Engineer: What is the target, and where does the binder sit?

Analyst: It is an ESAT-6-like protein from Nocardia. The site is a long, mostly helical face, with hydrophobic residues flanked by polar and charged ones. Every structure and outcome here is a model's prediction rather than a measurement.

Engineer: Here is the target sequence: MAGQLEASEEAIRKFTENCRQRHSDLQASITALNAKSDATTATWSGAARGAFDTLMDNYFAQAKKLNDQLDQTSDKLAHAGTKFADQDQQFAQQVAAQASSLDLP

The starting minibinder, our first baseline, is: MSRRLRRLLRQLAEQIPEEAEALVDATGDIARVDRPVSRFVRRYTRRIVVDLLDLADAAADIYGDDDEARRVRRRFRRIMRRL

Predicted structure:
Amino acid sequence: MAGQLEASEEAIRKFTENCRQRHSDLQASITALNAKSDATTATWSGAARGAFDTLMDNYFAQAKKLNDQLDQTSDKLAHAGTKFADQDQQFAQQVAAQASSLDLP
Amino acid sequence: MSRRLRRLLRQLAEQIPEEAEALVDATGDIARVDRPVSRFVRRYTRRIVVDLLDLADAAADIYGDDDEARRVRRRFRRIMRRL
């Protein structure tokens, strides 16, 4: 019985770390594509430049939306994992530190 | 596992394929403008979509059942073919 709960909590913890890693990777990809977009349009002008900028803006908007979702999801999962686990003293310390501006006992 | 956690994972697994399709659509639109850049954007998009498949598959495996995981994998295969 304890093994079932610990296995579920372990799976959630590992998924949270995976989600945070993908958030970091996506952020790096957005940065690299932004730099590539800037380099590409440096020699462009007129309607072609405007059309490209519009299309890349949409791409970055979709990528940012996803990246924000990964960030929010990983935070929610981390908080839920701490609440269920209650055995993760280090997570509780990190949450308490982040919540130091909140009312704590 | 709590009902809130299951709902969160399900939402992620359902939303990720939609966002992946949006990136693929945007990649296709960029391909009309400049071939060297579209090749680079497509390569990045492919890597992102593979990572998103891994996340969606893992989420479905935790919260869902075999049918959900199979459905997620099938949808991502269709998305990958567009790249």

What happens to binding if the binder's leucine 55 goes to phenylalanine?

Analyst: It likely drops sharply. The leucine nestles against the target's Phe15, Asn18, Cys19 and Arg22, whereas the mutant has no reliable placement. The ring may be too bulky for that pocket.

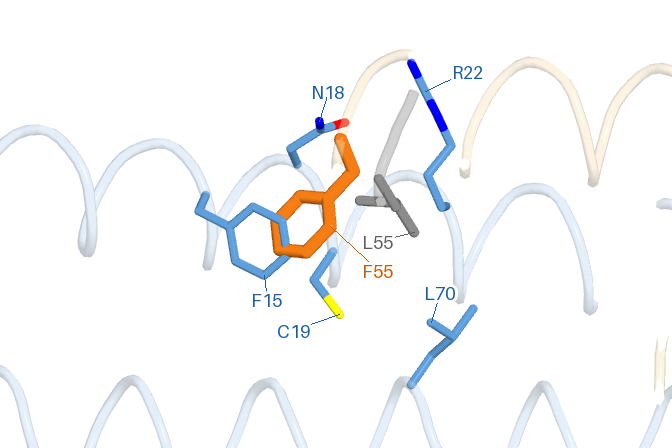
Leucine 55 to phenylalanine, overlaid on the baseline pose near Phe15, Asn18, Cys19 and Arg22, with the old side chain gray, the new orange and target residues blue. In every panel, a dashed line is a polar contact in that particular model; the discussion ignores those that don't recur across predictions.

Engineer: Would ordering valine 41 to alanine give me a better binder?

Analyst: No, a worse one is predicted. Valine touches the target's Tyr59, while alanine touches Leu33 instead, and neighboring contacts shuffle. Losing hydrophobic cover on Tyr59 may be the cost.

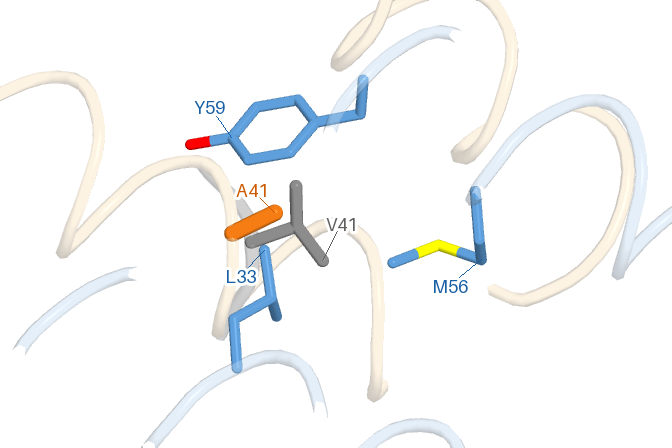
Valine 41 to alanine, with target Leu33, Met56 and Tyr59.

Engineer: Is the isoleucine 62 to leucine mutant a stronger binder?

Analyst: Yes, it is predicted to be stronger, and becomes the baseline. Both side chains rest on the target's Phe15, so contacts don't explain the gain. Leucine's greater preference for helices might contribute.

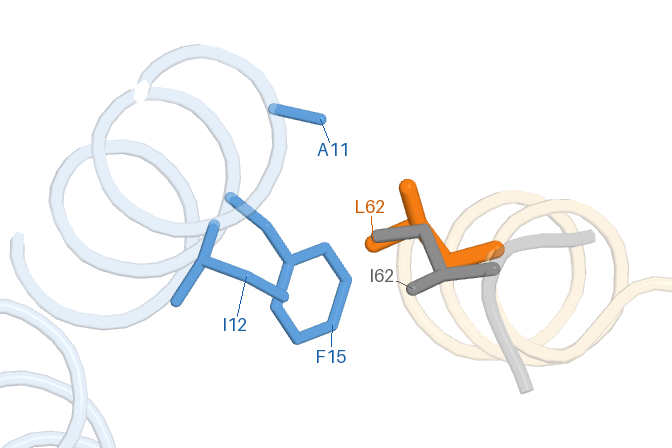
Isoleucine 62 to leucine, with target Ala11, Ile12 and Phe15.

Engineer: What happens with leucine 8 to isoleucine plus glutamine 15 to threonine?

Analyst: Binding likely goes up, and both mutations carry forward. Isoleucine keeps the target's Lys76 and adds hydrophobic contact with Leu77. Threonine preserves glutamine's hydrogen bond to the target's Gln69, though with less packing. Neither mutation can be credited alone.

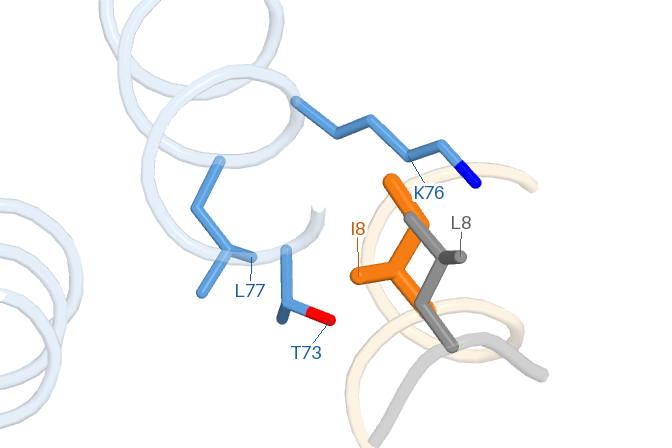
Leucine 8 to isoleucine, with target Thr73, Lys76 and Leu77.

Engineer: Would leucine 55 to tyrosine give me a better binder?

Analyst: No, the prediction is far worse. Tyrosine keeps leucine's partners, reaches the target's Leu70 and hydrogen-bonds to the backbone at Phe15 and Cys19. Those additions presumably cannot pay for forcing a large, polar-tipped ring into the pocket.

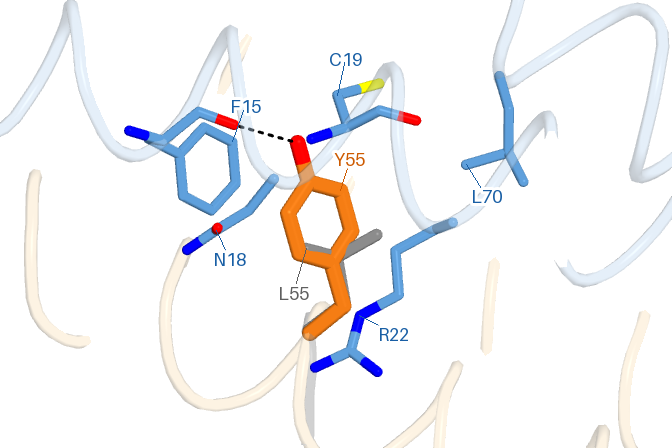
Leucine 55 to tyrosine, with target Phe15, Cys19, Arg22 and Leu70.

Engineer: Does leucine 55 to alanine bind more strongly?

Analyst: No, it is expected to be much weaker. Leucine's pocket contacts give way to a complex the model cannot place with confidence. A methyl group probably leaves too much space unfilled.

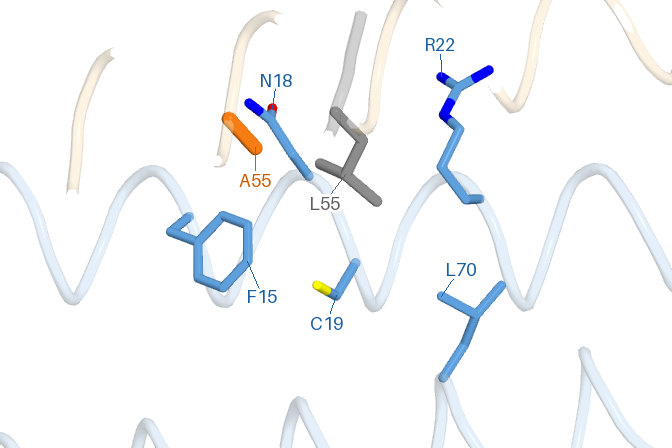
Leucine 55 to alanine, with target Phe15, Asn18, Cys19 and Arg22.

Engineer: What does isoleucine 30 to tryptophan do to binding?

Analyst: It likely falls steeply. Isoleucine lies against the target's Leu55, Met56 and Tyr59, and tryptophan trades Tyr59 for Phe52. Elsewhere the binder loses contacts with target Ala32, Trp44 and Leu77, suggesting that the bulky ring shifts its seating.

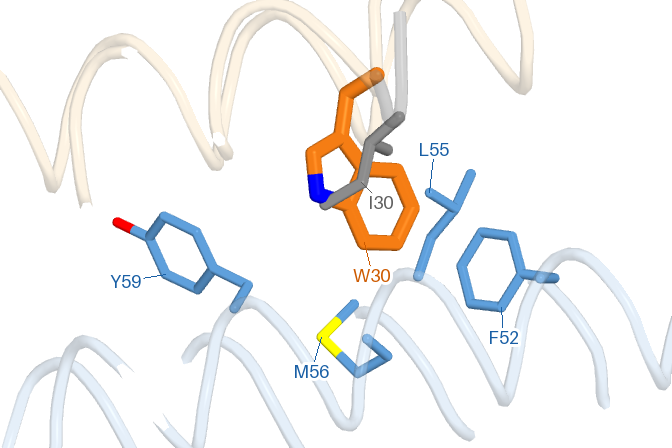
Isoleucine 30 to tryptophan, with target Phe52, Leu55, Met56 and Tyr59.

Engineer: Would ordering leucine 23 to valine with aspartate 51 to lysine get me something better?

Analyst: No, a far worse binder is predicted. The shorter valine retains the target's Tyr59 and Gln62 but loses Ala63. Aspartate forms a salt bridge with the target's Arg22, despite the like-charged Asp25 nearby. Lysine bridges to Asp25 instead, with a backbone hydrogen bond to Arg22. Either the thinner packing or the charge reversal could be responsible.

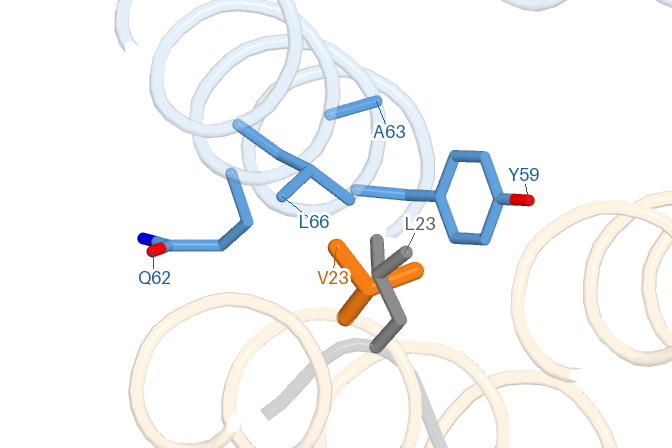
Leucine 23 to valine, with target Tyr59, Gln62, Ala63 and Leu66.

Engineer: Is methionine 1 to glutamate with threonine 45 to isoleucine stronger?

Analyst: No, it is modelled as much weaker, with no dependable binding arrangement. Methionine only grazes the target's Ile12, while threonine donates or accepts a hydrogen bond with Tyr59 that isoleucine's side chain cannot make. That is a plausible cause, but the mutations aren't separated.

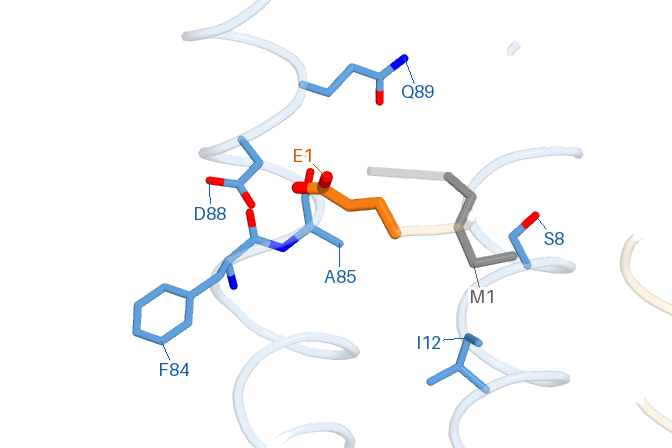
Methionine 1 to glutamate, overlaid on the baseline pose near target Ile12, Phe84 and Asp88.

Engineer: What happens with leucine 55 to phenylalanine on the current baseline?

Analyst: Binding likely goes far down again. This time the ring is placed, touching leucine's partners plus the target's Leu70, but the binder's Thr15 loses its hydrogen bond to Gln69. Crowding in the pocket may disturb the other helix.

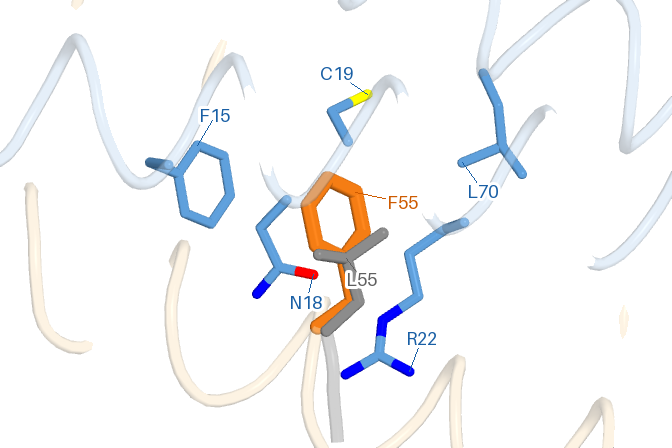
Leucine 55 to phenylalanine, with target Phe15, Cys19, Arg22 and Leu70.

Engineer: Would isoleucine 16 to leucine give me a better binder?

Analyst: Yes, a better one is predicted, and it becomes the baseline. Isoleucine just brushes the target's Leu70, and leucine brushes Leu66 and Gln69 as well. Such faint contacts hardly explain the gain, though leucine's shape may fit more comfortably.

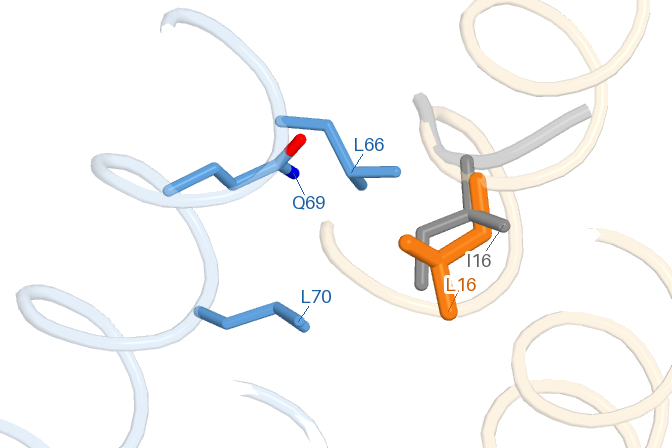
Isoleucine 16 to leucine, with target Leu66, Gln69 and Leu70.

Engineer: Is alanine 26 to leucine a stronger binder?

Analyst: No, it is expected to bind about as well, so alanine stays. Leucine extends from the target's Tyr59 to Asn58 and Gln62, and the binder's Glu19 gains a hydrogen bond to Gln62. The new neighbors are polar and may offer leucine little reward.

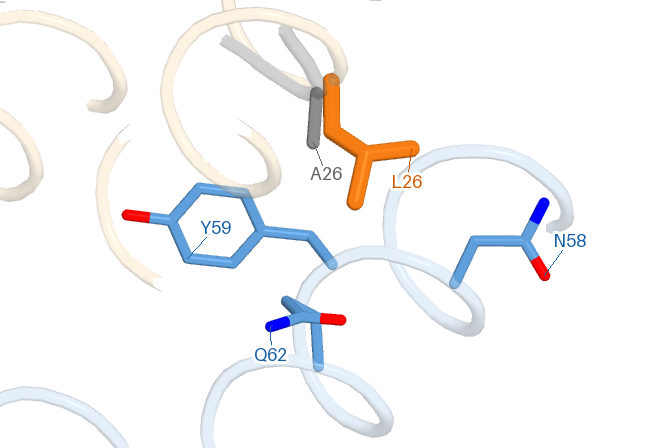
Alanine 26 to leucine, with target Asn58, Tyr59 and Gln62.

Engineer: What happens to binding with tyrosine 44 to alanine?

Analyst: It likely stays put, and the baseline keeps tyrosine. The ring covers the target's Ser29, Ala32 and Leu33, while alanine retains only Leu33. The binder's Leu12 also picks up Gln69. The ring appears dispensable.

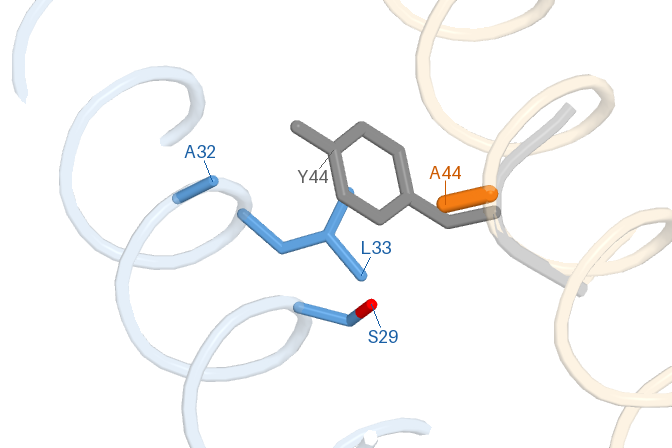
Tyrosine 44 to alanine, with target Ser29, Ala32 and Leu33.

Engineer: Would leucine 55 to alanine improve this newer baseline?

Analyst: No, it is again predicted to be far worse. Where leucine fills the pocket, alanine scarcely reaches the target's Phe15 and Arg22, consistent with a cavity left behind.

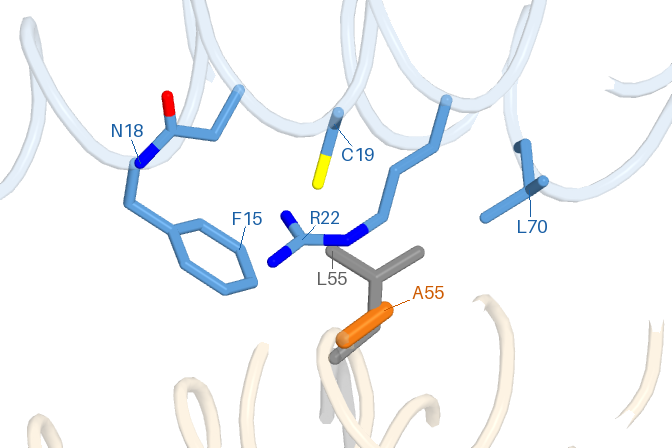
Leucine 55 to alanine, with target Phe15, Asn18, Cys19 and Arg22.

Engineer: Does aspartate 54 to glutamate bind more strongly?

Analyst: No, predicted binding is about the same, so aspartate stays. It has no consistent target contact, and the longer glutamate only skims the target's Arg22, probably too lightly to matter.

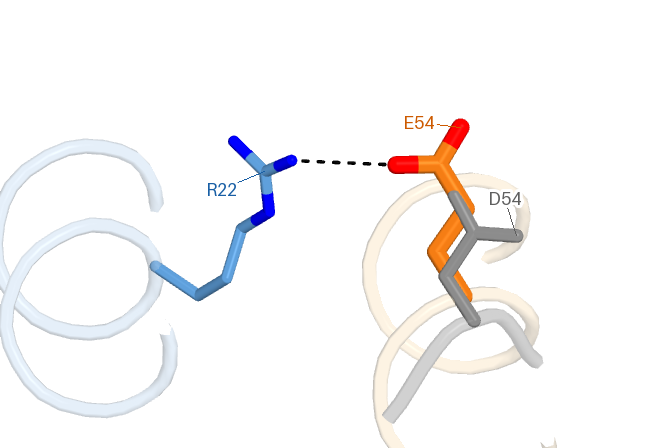
Aspartate 54 to glutamate, with target Arg22.

Engineer: What happens with isoleucine 8 to valine plus leucine 16 to phenylalanine?

Analyst: Binding likely drops a long way. Valine loses the target's Lys76 and only grazes Leu77. Phenylalanine presses on the target's Leu66, Gln69 and Leu70, which leucine merely brushes, and the binder's Thr15 loses its hydrogen bond. Lost packing, crowding or both may be to blame.

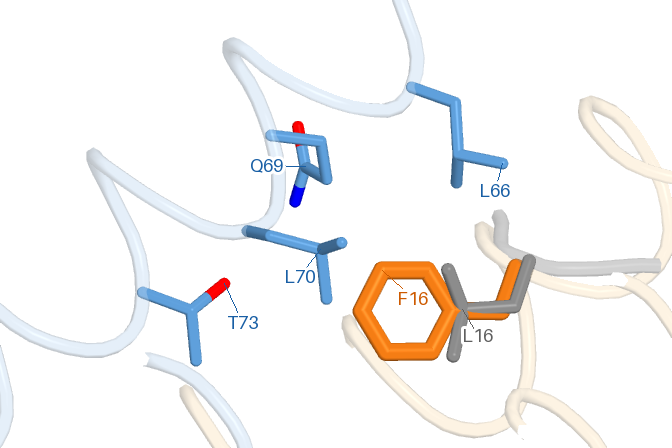
Leucine 16 to phenylalanine, with target Leu66, Gln69, Leu70 and Thr73.

Engineer: Which design comes out best overall?

Analyst: The one combining leucine 8 to isoleucine, glutamine 15 to threonine, isoleucine 16 to leucine and isoleucine 62 to leucine. It is predicted to bind far better than the start, with a confidently modelled interface.

Its sequence is: MSRRLRRILRQLAETLPEEAEALVDATGDIARVDRPVSRFVRRYTRRIVVDLLDLADAAADLYGDDDEARRVRRRFRRIMRRL

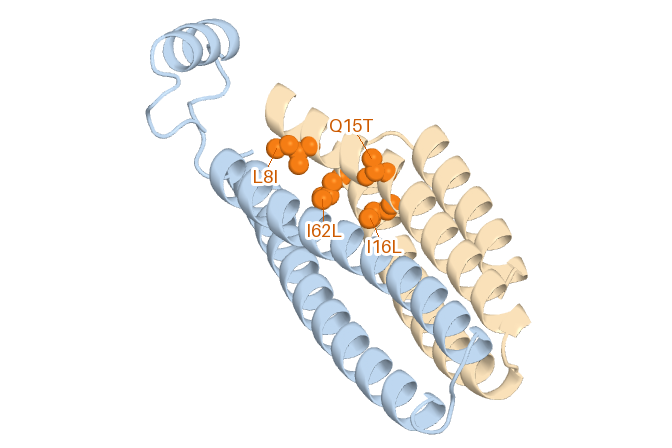
The final complex, with the target pale blue, the binder pale orange and the mutated side chains as orange spheres.

Engineer: So what does this target want from a binder?

Analyst: The predictions favor medium-sized aliphatic side chains that fit without crowding. The clearest case is binder Leu55, in the pocket beside target Phe15, where aromatic rings and alanine all fare badly. Binder Leu9, Leu12 and Leu62 also cover Phe15, while Leu23, Ile30 and Val41 gather around target Tyr59. Leucine is favored over isoleucine at binder positions 16 and 62.

The best model also has binder Ile8 on target Leu77, and polar links from binder Thr15, Thr45, Glu19 and Asp51 to target Gln69, Tyr59, Lys65 and Arg22, respectively, though none is tested alone. Binder positions 26, 44 and 54 tolerate the changes tried. The predictions argue against tryptophan at 30, alanine at 41, and treating extra contacts as evidence of a better fit.